The target is an HTH TetR-type domain-containing protein from Actinomycetota, possibly a single domain of it: MARESTRRRLTAKQADTVERLSRAAMTVLGREGFSGLTIRMVAAEAGIGAATAYTYFSSKEHLVAEIFWRRLALTPAPTVDSPDRIIRVVTVLRHIALLVADEPELAGAVTAALLGSDPDVEHLRRRIGTEIHDRLATAVGPGGEPDLVDSLELLYSGALVRAGMGYGSYQQIADRLEKSARLLLSAAS

The starting design is a 65-residue minibinder: DRDEWLEELAREFEEYFERLRDEGIRFADIFLQIFREHGLTDEELDELFDYLVENFPEFREFADI

In silico complex, binder last:
Amino acid sequence: MARESTRRRLTAKQADTVERLSRAAMTVLGREGFSGLTIRMVAAEAGIGAATAYTYFSSKEHLVAEIFWRRLALTPAPTVDSPDRIIRVVTVLRHIALLVADEPELAGAVTAALLGSDPDVEHLRRRIGTEIHDRLATAVGPGGEPDLVDSLELLYSGALVRAGMGYGSYQQIADRLEKSARLLLSAAS
Amino acid sequence: DRDEWLEELAREFEEYFERLRDEGIRFADIFLQIFREHGLTDEELDELFDYLVENFPEFREFADI
Repeated sequence: MARESTRRRLTAKQADTVERLSRAAMTVLGREGFSGLTIRMVAAEAGIGAATAYTYFSSKEHLVAEIFWRRLALTPAPTVDSPDRIIRVVTVLRHIALLVADEPELAGAVTAALLGSDPDVEHLRRRIGTEIHDRLATAVGPGGEPDLVDSLELLYSGALVRAGMGYGSYQQIADRLEKSARLLLSAAS
Repeated sequence: DRDEWLEELAREFEEYFERLRDEGIRFADIFLQIFREHGLTDEELDELFDYLVENFPEFREFADI
């Protein structure tokens, strides 16, 4: 049975609370880094009680994973009308990479959070993985090999990790991701 | 009585809190459990948090995470 991505079912007021916590988390993350961030700090920044915040998010890892999930889910996949599979796939990969492009602390935090064992993070990791898989499968198109889509997911995961480690600018990482995807797609032909 | 009510909820929280170390219950799950079991408002739950911070030294160590 599917679980809500947050721990509470969301009324309009509760959805506003989650949005306020998310915005506050980005402010605290930029100021303190992920290692320094606490749910209590985020709650204070949002003007929300700490215990209330804990009813929405089990951990800072859960909160950061939810922020990334919401960006992915609410940002439409680009519509790519090209007969060239490489162009379609590269466009989608660069689009997903840009979700954290201007926010290096978030990129590192997402990497750290998604490796965690928190059950709420595990649920979000699965939802994020399914969404990225579906976007890449659509970009590859009908008749695409399942192993090809899996390989593209691995490339993206590697790029995300490297972004979180601070290896290069986001433009450089996106360019590297594109080059790697082109190589992979050419070999699969 | 508000004070009696808070003391009863704090005692229940402490029972769950003891299980945290032995059963892997996450700190935040205790608040969610009490919130749901008692139908608390957000304001009531935050009042419980403040009470626990003030009155239970062991809890204060966890309240800063």

Nothing here is measured in a lab: both the structures and the effect of each mutation are computational predictions.

The site centres on a mostly helical stretch of the target from G49 to S58. Binder helix 2 lays F27, A28, F31, L32 and F35 across target A51, Y54, T55 and S58. Helix 3 brings D42, L45, D46 and F49 against target G49 through T52. At the edges, binder R26 forms salt bridges with target D118 and D120, and the binder's tail meets target I39 and R40. Each round mutates the best design so far, the incumbent.

Round 1 makes F27M in helix 2, where the phenylalanine rests against target Y54. Predicted affinity is about the same, and the starting design stays. The methionine has no steady contact with the target, which suggests that this ring's contact with Y54 contributes little.

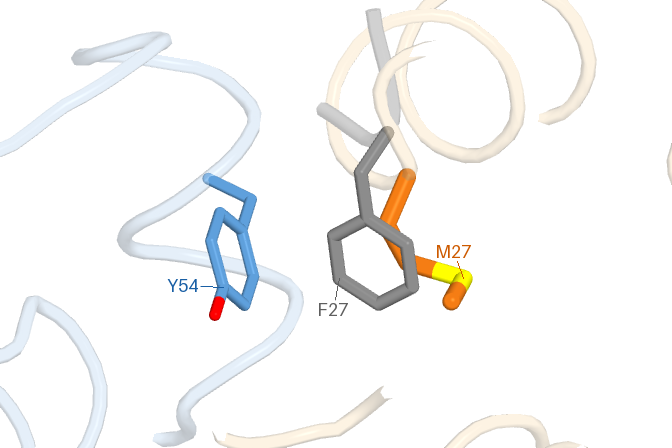
F27M beside target Y54, with the old side chain in gray, the new one in orange and the target in blue. In every panel, a dashed line is a polar contact in that particular model; the text follows the consensus of the predictions, so the two can differ.

Round 2 tries L32H, replacing a helix 2 leucine that sits against target T55. Computed binding goes down, and the binder can no longer be placed with confidence. Leucine can cover a threonine's methyl group with a nonpolar surface, a job the more polar histidine probably does less well.

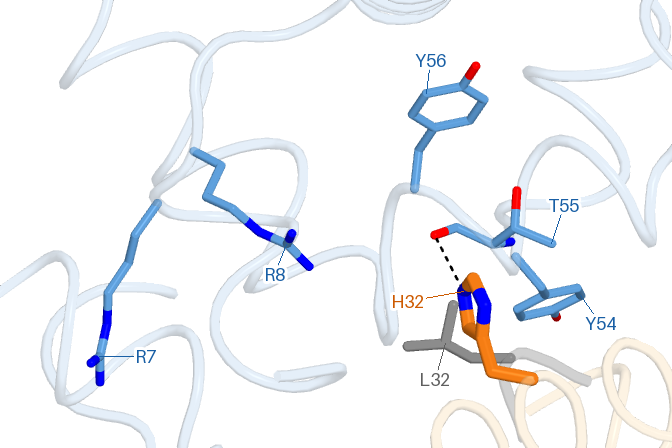
L32H with target R7, R8, Y54, T55 and Y56.

Round 3 pairs E23N with D46N. Binder E23 is a loop residue without steady target contact, while D46 in helix 3 lies against target G49 and hydrogen bonds to the backbone of A51 and T52 and the side chain of T52. Predicted affinity increases, and both mutations enter the incumbent. N23 stays off the interface. N46 nestles against target G49 and A51, bonds to the backbone of A50 and A51, and keeps the bond to the T52 side chain. A neutral amide may be easier to bury here than a carboxylate, though neither mutation is tested alone.

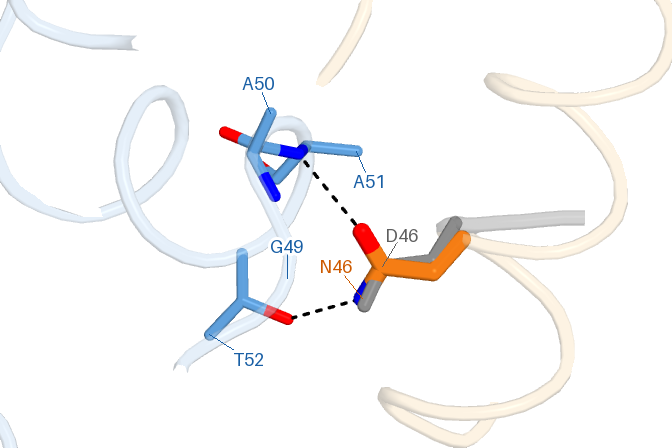
D46N with target G49, A50, A51 and T52.

Round 4 introduces A63R in helix 4, where the incumbent's alanine only grazes target R40. The mutation is computed to be unfavorable. R63 finds no lasting partner, and a plausible reason is repulsion between its positive charge and that of the target arginine.

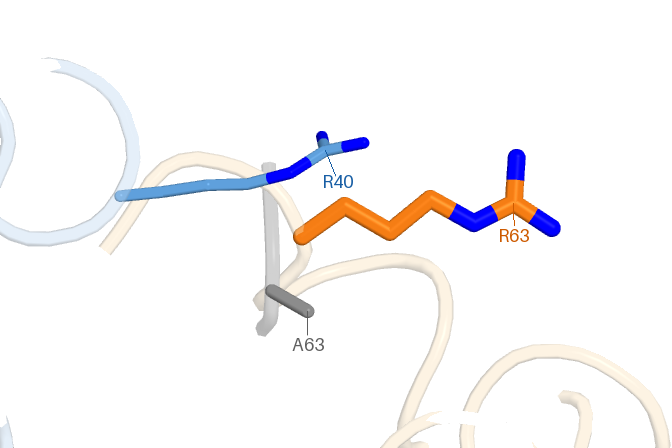
A63R near target R40.

Round 5 makes G39K, at a binder loop glycine that brushes target R3. Computed binding holds roughly level, so the incumbent stays. The lysine makes no steady contact, and elsewhere binder D29 comes close to the like-charged target D120, with no evident net cost.

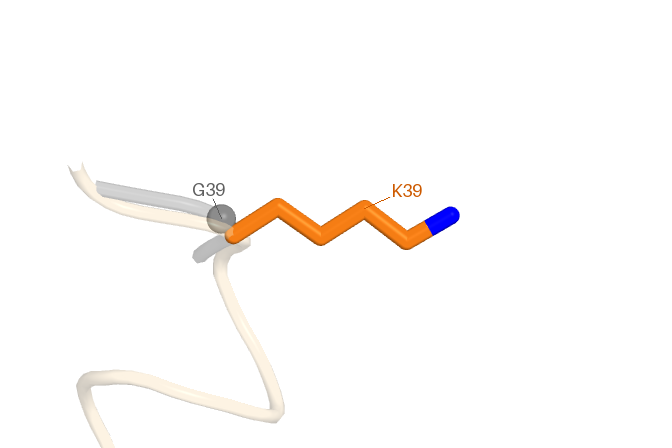
G39K, with no target residue close enough to be drawn.

Round 6 tests D42G in helix 3. In the incumbent, this aspartate forms a salt bridge with target K13 and leans on T52. Predicted affinity decreases sharply, and no reliable bound arrangement emerges. Glycine has no side chain to make either contact and also tends to loosen helices, so both effects may contribute.

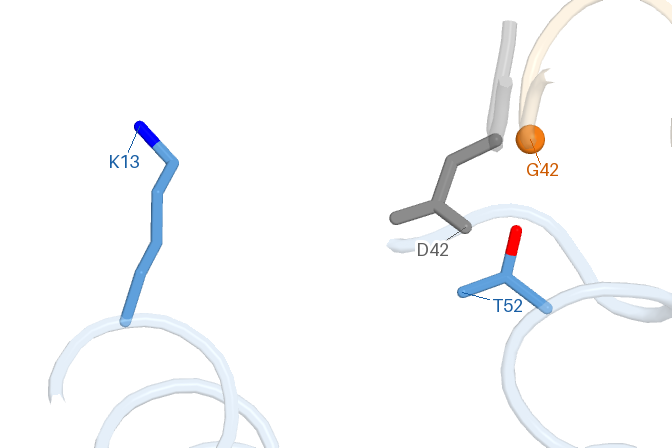
D42G with target K13 and T52.

Round 7 combines A28K and I65Y. Binder A28 in helix 2 is tucked against target Y54 and S58, while the terminal I65 lightly touches R40. Computed binding goes down steeply, leaving the binder's position uncertain. A long, charged lysine in a space that suits alanine is the likelier cause, but the tyrosine's share cannot be separated out.

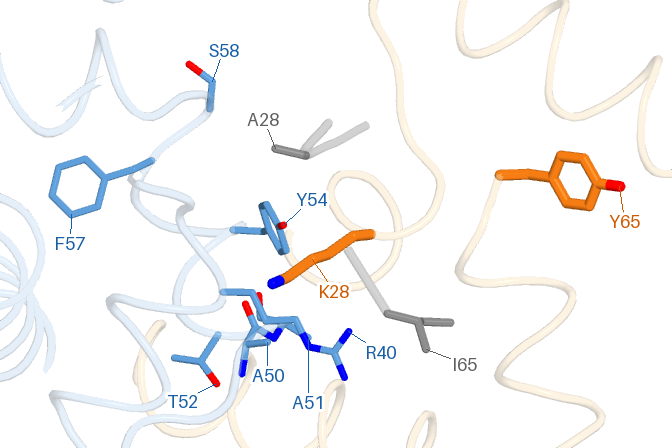
A28K and I65Y laid onto the earlier design's pose, with target residues including R40, Y54 and S58.

Round 8 changes two helix 3 residues with D42E and L45F. The aspartate contacts target K13 and T52, and the leucine rests on A51. The pair is computed to be unfavorable, and the modelled complex is too uncertain to read contacts from. Both side chains grow, so either could crowd this face of the helix.

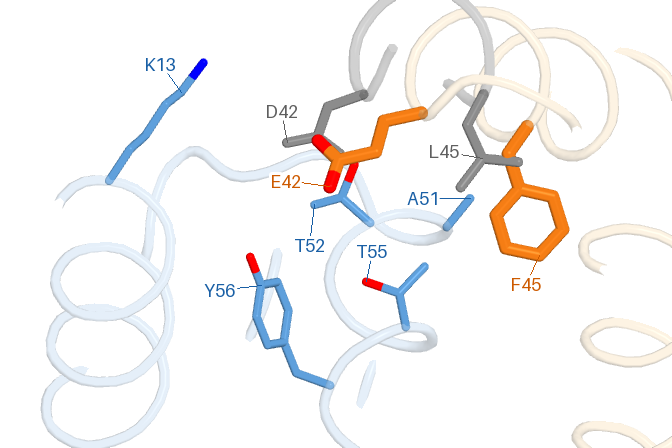
D42E and L45F with target K13, A51, T52, T55 and Y56.

Round 9 takes L45F alone, again replacing the leucine on target A51. Predicted affinity decreases, so this mutation carries a cost without D42E. The phenylalanine reaches target A51 and T55, and binder F49 gains contact with Y54, but binder A28 loses its own contact with that tyrosine. The larger ring seems to shift how the helices sit, and its added contacts do not make up for it.

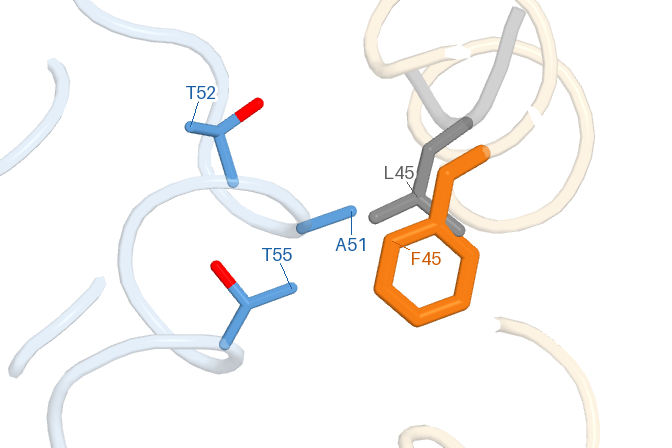
L45F with target A51, T52 and T55.

Round 10 brings F49H and D64E. Binder F49 in helix 3 covers target R40, A50 and A51, while D64 in the tail skims T38 and R40. Computed binding is essentially unchanged, and neither mutation is kept. H49 holds on to the two alanines but leaves R40, which forms a salt bridge with E64. A loss and a gain may cancel, or both may simply be minor.

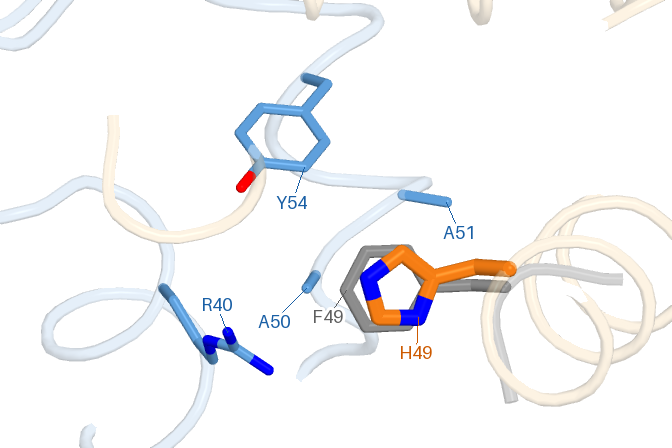
F49H with target R40, A50, A51 and Y54.

Round 11 makes I25N, at a binder loop position with no steady target contact. Predicted affinity stays about where it was, and the isoleucine remains. The asparagine does not engage the target either, which probably explains why a polar replacement is tolerated.

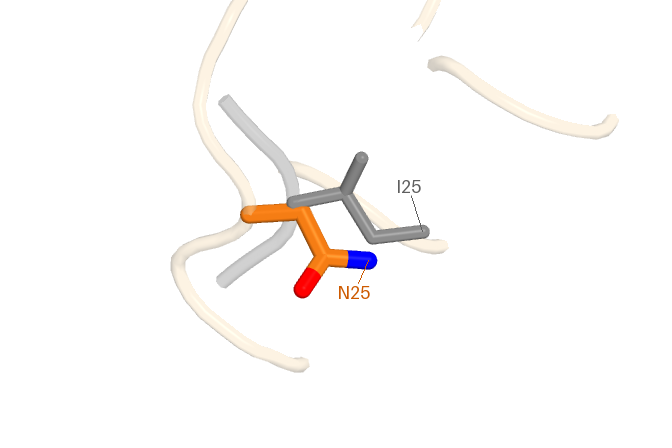
I25N, with no target residue near enough to appear.

Round 12 tries F31Y, adding a hydroxyl to a helix 2 ring that lies against target A51 and Y54. Computed binding goes down. The tyrosine keeps Y54 but loses A51, and binder F35 comes off target T55. The hydroxyl needs both room and a hydrogen bond partner, and this patch may offer neither.

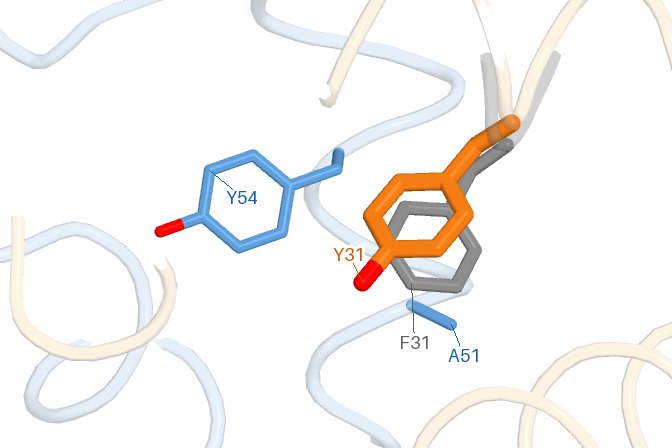
F31Y with target A51 and Y54.

Round 13 makes G24S in the loop before helix 2, where the glycine has no lasting contact with the target. The mutation is computed to be favorable and joins the incumbent. The serine has no steady contact either, so the contacts do not explain the gain. It may help by making the loop less flexible.

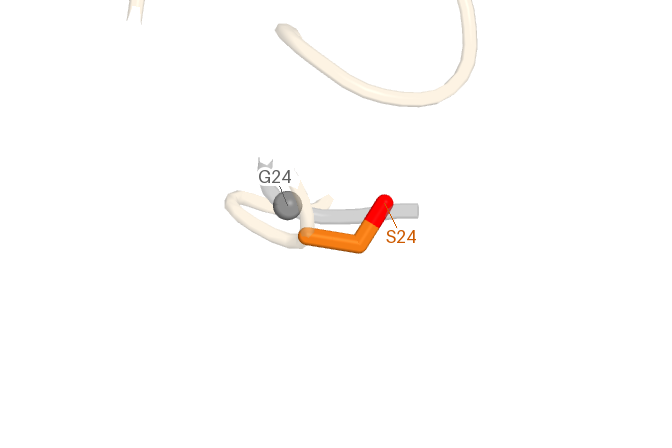
G24S, with no target residue within drawing range.

Round 14 tests D29L in helix 2. In the new incumbent, this aspartate forms a salt bridge with target R7. Predicted affinity decreases by a wide margin, and the binder has no dependable placement. Leucine cannot pair with the arginine's charge, so the lost salt bridge is a likely cause.

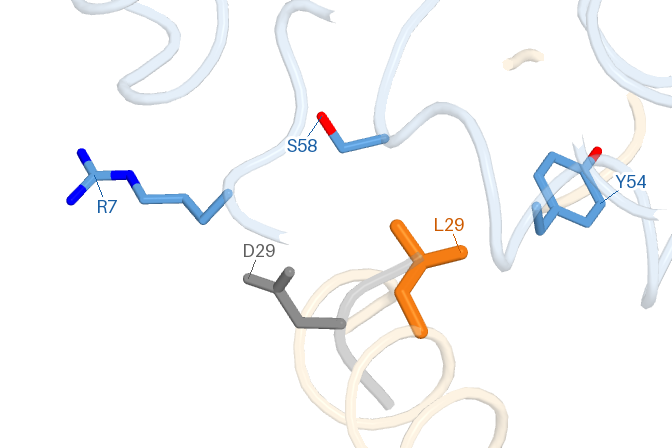
D29L with target R7, Y54 and S58.

Round 15 introduces A28L. The alanine sits against target Y54 and S58, and its backbone now hydrogen bonds to R7. Computed binding goes down. The leucine still touches Y54 and S58, but the bond to R7 is gone, as is the one from binder R26 to target S58. Extra bulk probably holds these polar partners apart, which would also fit the result with lysine in round 7.

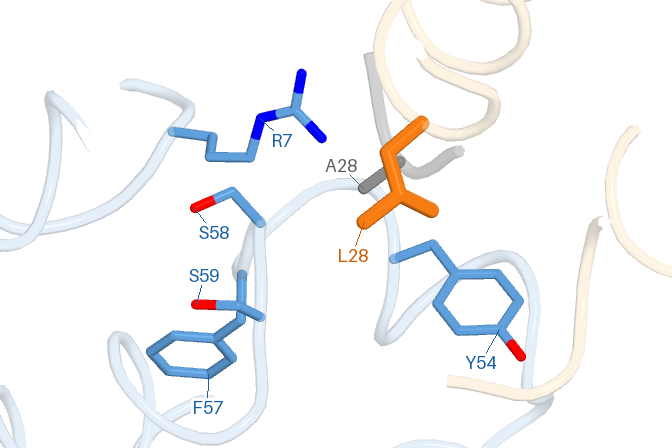
A28L with target R7, Y54, F57, S58 and S59.

Round 16 makes F27I, returning to the helix 2 phenylalanine on target Y54. Predicted affinity increases, and this design becomes the incumbent. The isoleucine keeps the Y54 contact. Binder F31 regains a contact with Y54 that had lapsed in the previous incumbent, and binder D42 gains a hydrogen bond to target T52. A compact, branched side chain may let the helices settle better than the ring does, while holding a contact that the flexible methionine lets go.

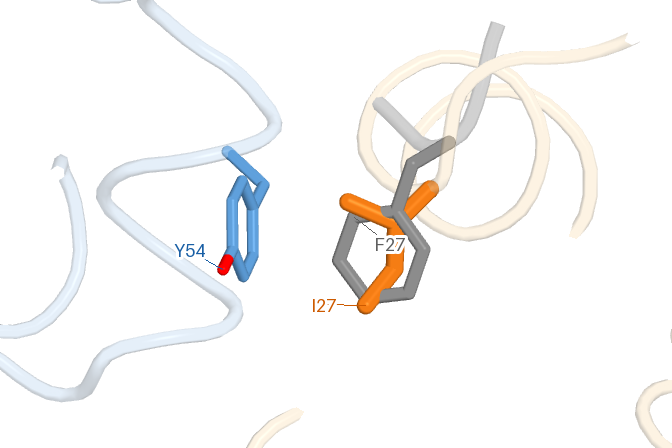
F27I beside target Y54.

Round 17 combines I25N and D42E. Binder I25 still has no steady target contact, while D42 rests on target T52 and hydrogen bonds to it. The pair is computed to be strongly unfavorable. N25 stays off the target, and E42 touches T52 without the hydrogen bond. Binder F31 loses target Y54 and binder I65 loses R40, although D64 gains a salt bridge to that arginine. Since I25N alone is neutral in an earlier incumbent, suspicion falls on the longer glutamate, though the mutations could be acting together.

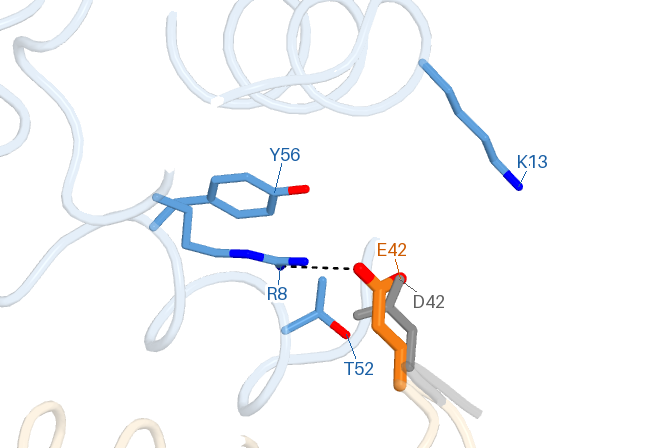
D42E with target R8, K13, T52 and Y56.

The best design overall comes from round 16 and carries E23N, G24S, F27I and D46N. Its computed binding is far above that of the start, and its interface is predicted with confidence.

Its sequence is: DRDEWLEELAREFEEYFERLRDNSIRIADIFLQIFREHGLTDEELNELFDYLVENFPEFREFADI

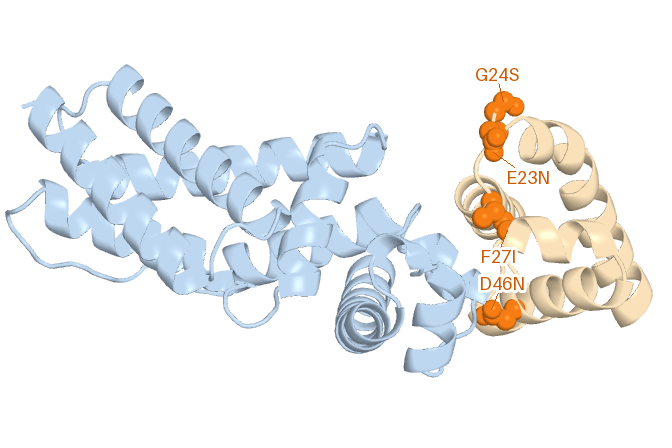
The final complex, with the target in pale blue, the binder in pale orange and the side chains that differ from the start as orange spheres.

For this target, the predictions favor a closely fitted nonpolar face over A51, Y54 and T55. On the binder, that means isoleucine at 27 and a small alanine at 28 against target Y54, phenylalanine at 31 spanning A51 and Y54, L32 and F35 on T55, and leucine at 45 on A51. Binder F49 covers target A50 and A51, and histidine is tolerated there, at least alongside D64E.

Around that face, they favor short polar side chains: asparagine at binder position 46 for the backbone of target A50 and A51 (tested only together with E23N), aspartate at 42 for target T52, and aspartate at 29, although its salt bridge to target R7 is not a steady feature of the final interface. Binder R26, never mutated, links target S58, D118 and D120. Serine is preferred to glycine at loop position 24, despite making no steady contact.

The changes to avoid, on these predictions, are extra bulk at binder positions 28 and 45, more polar rings at 31 and 32, an arginine at 63 beside target R40, and replacement of the aspartates at 29 and 42.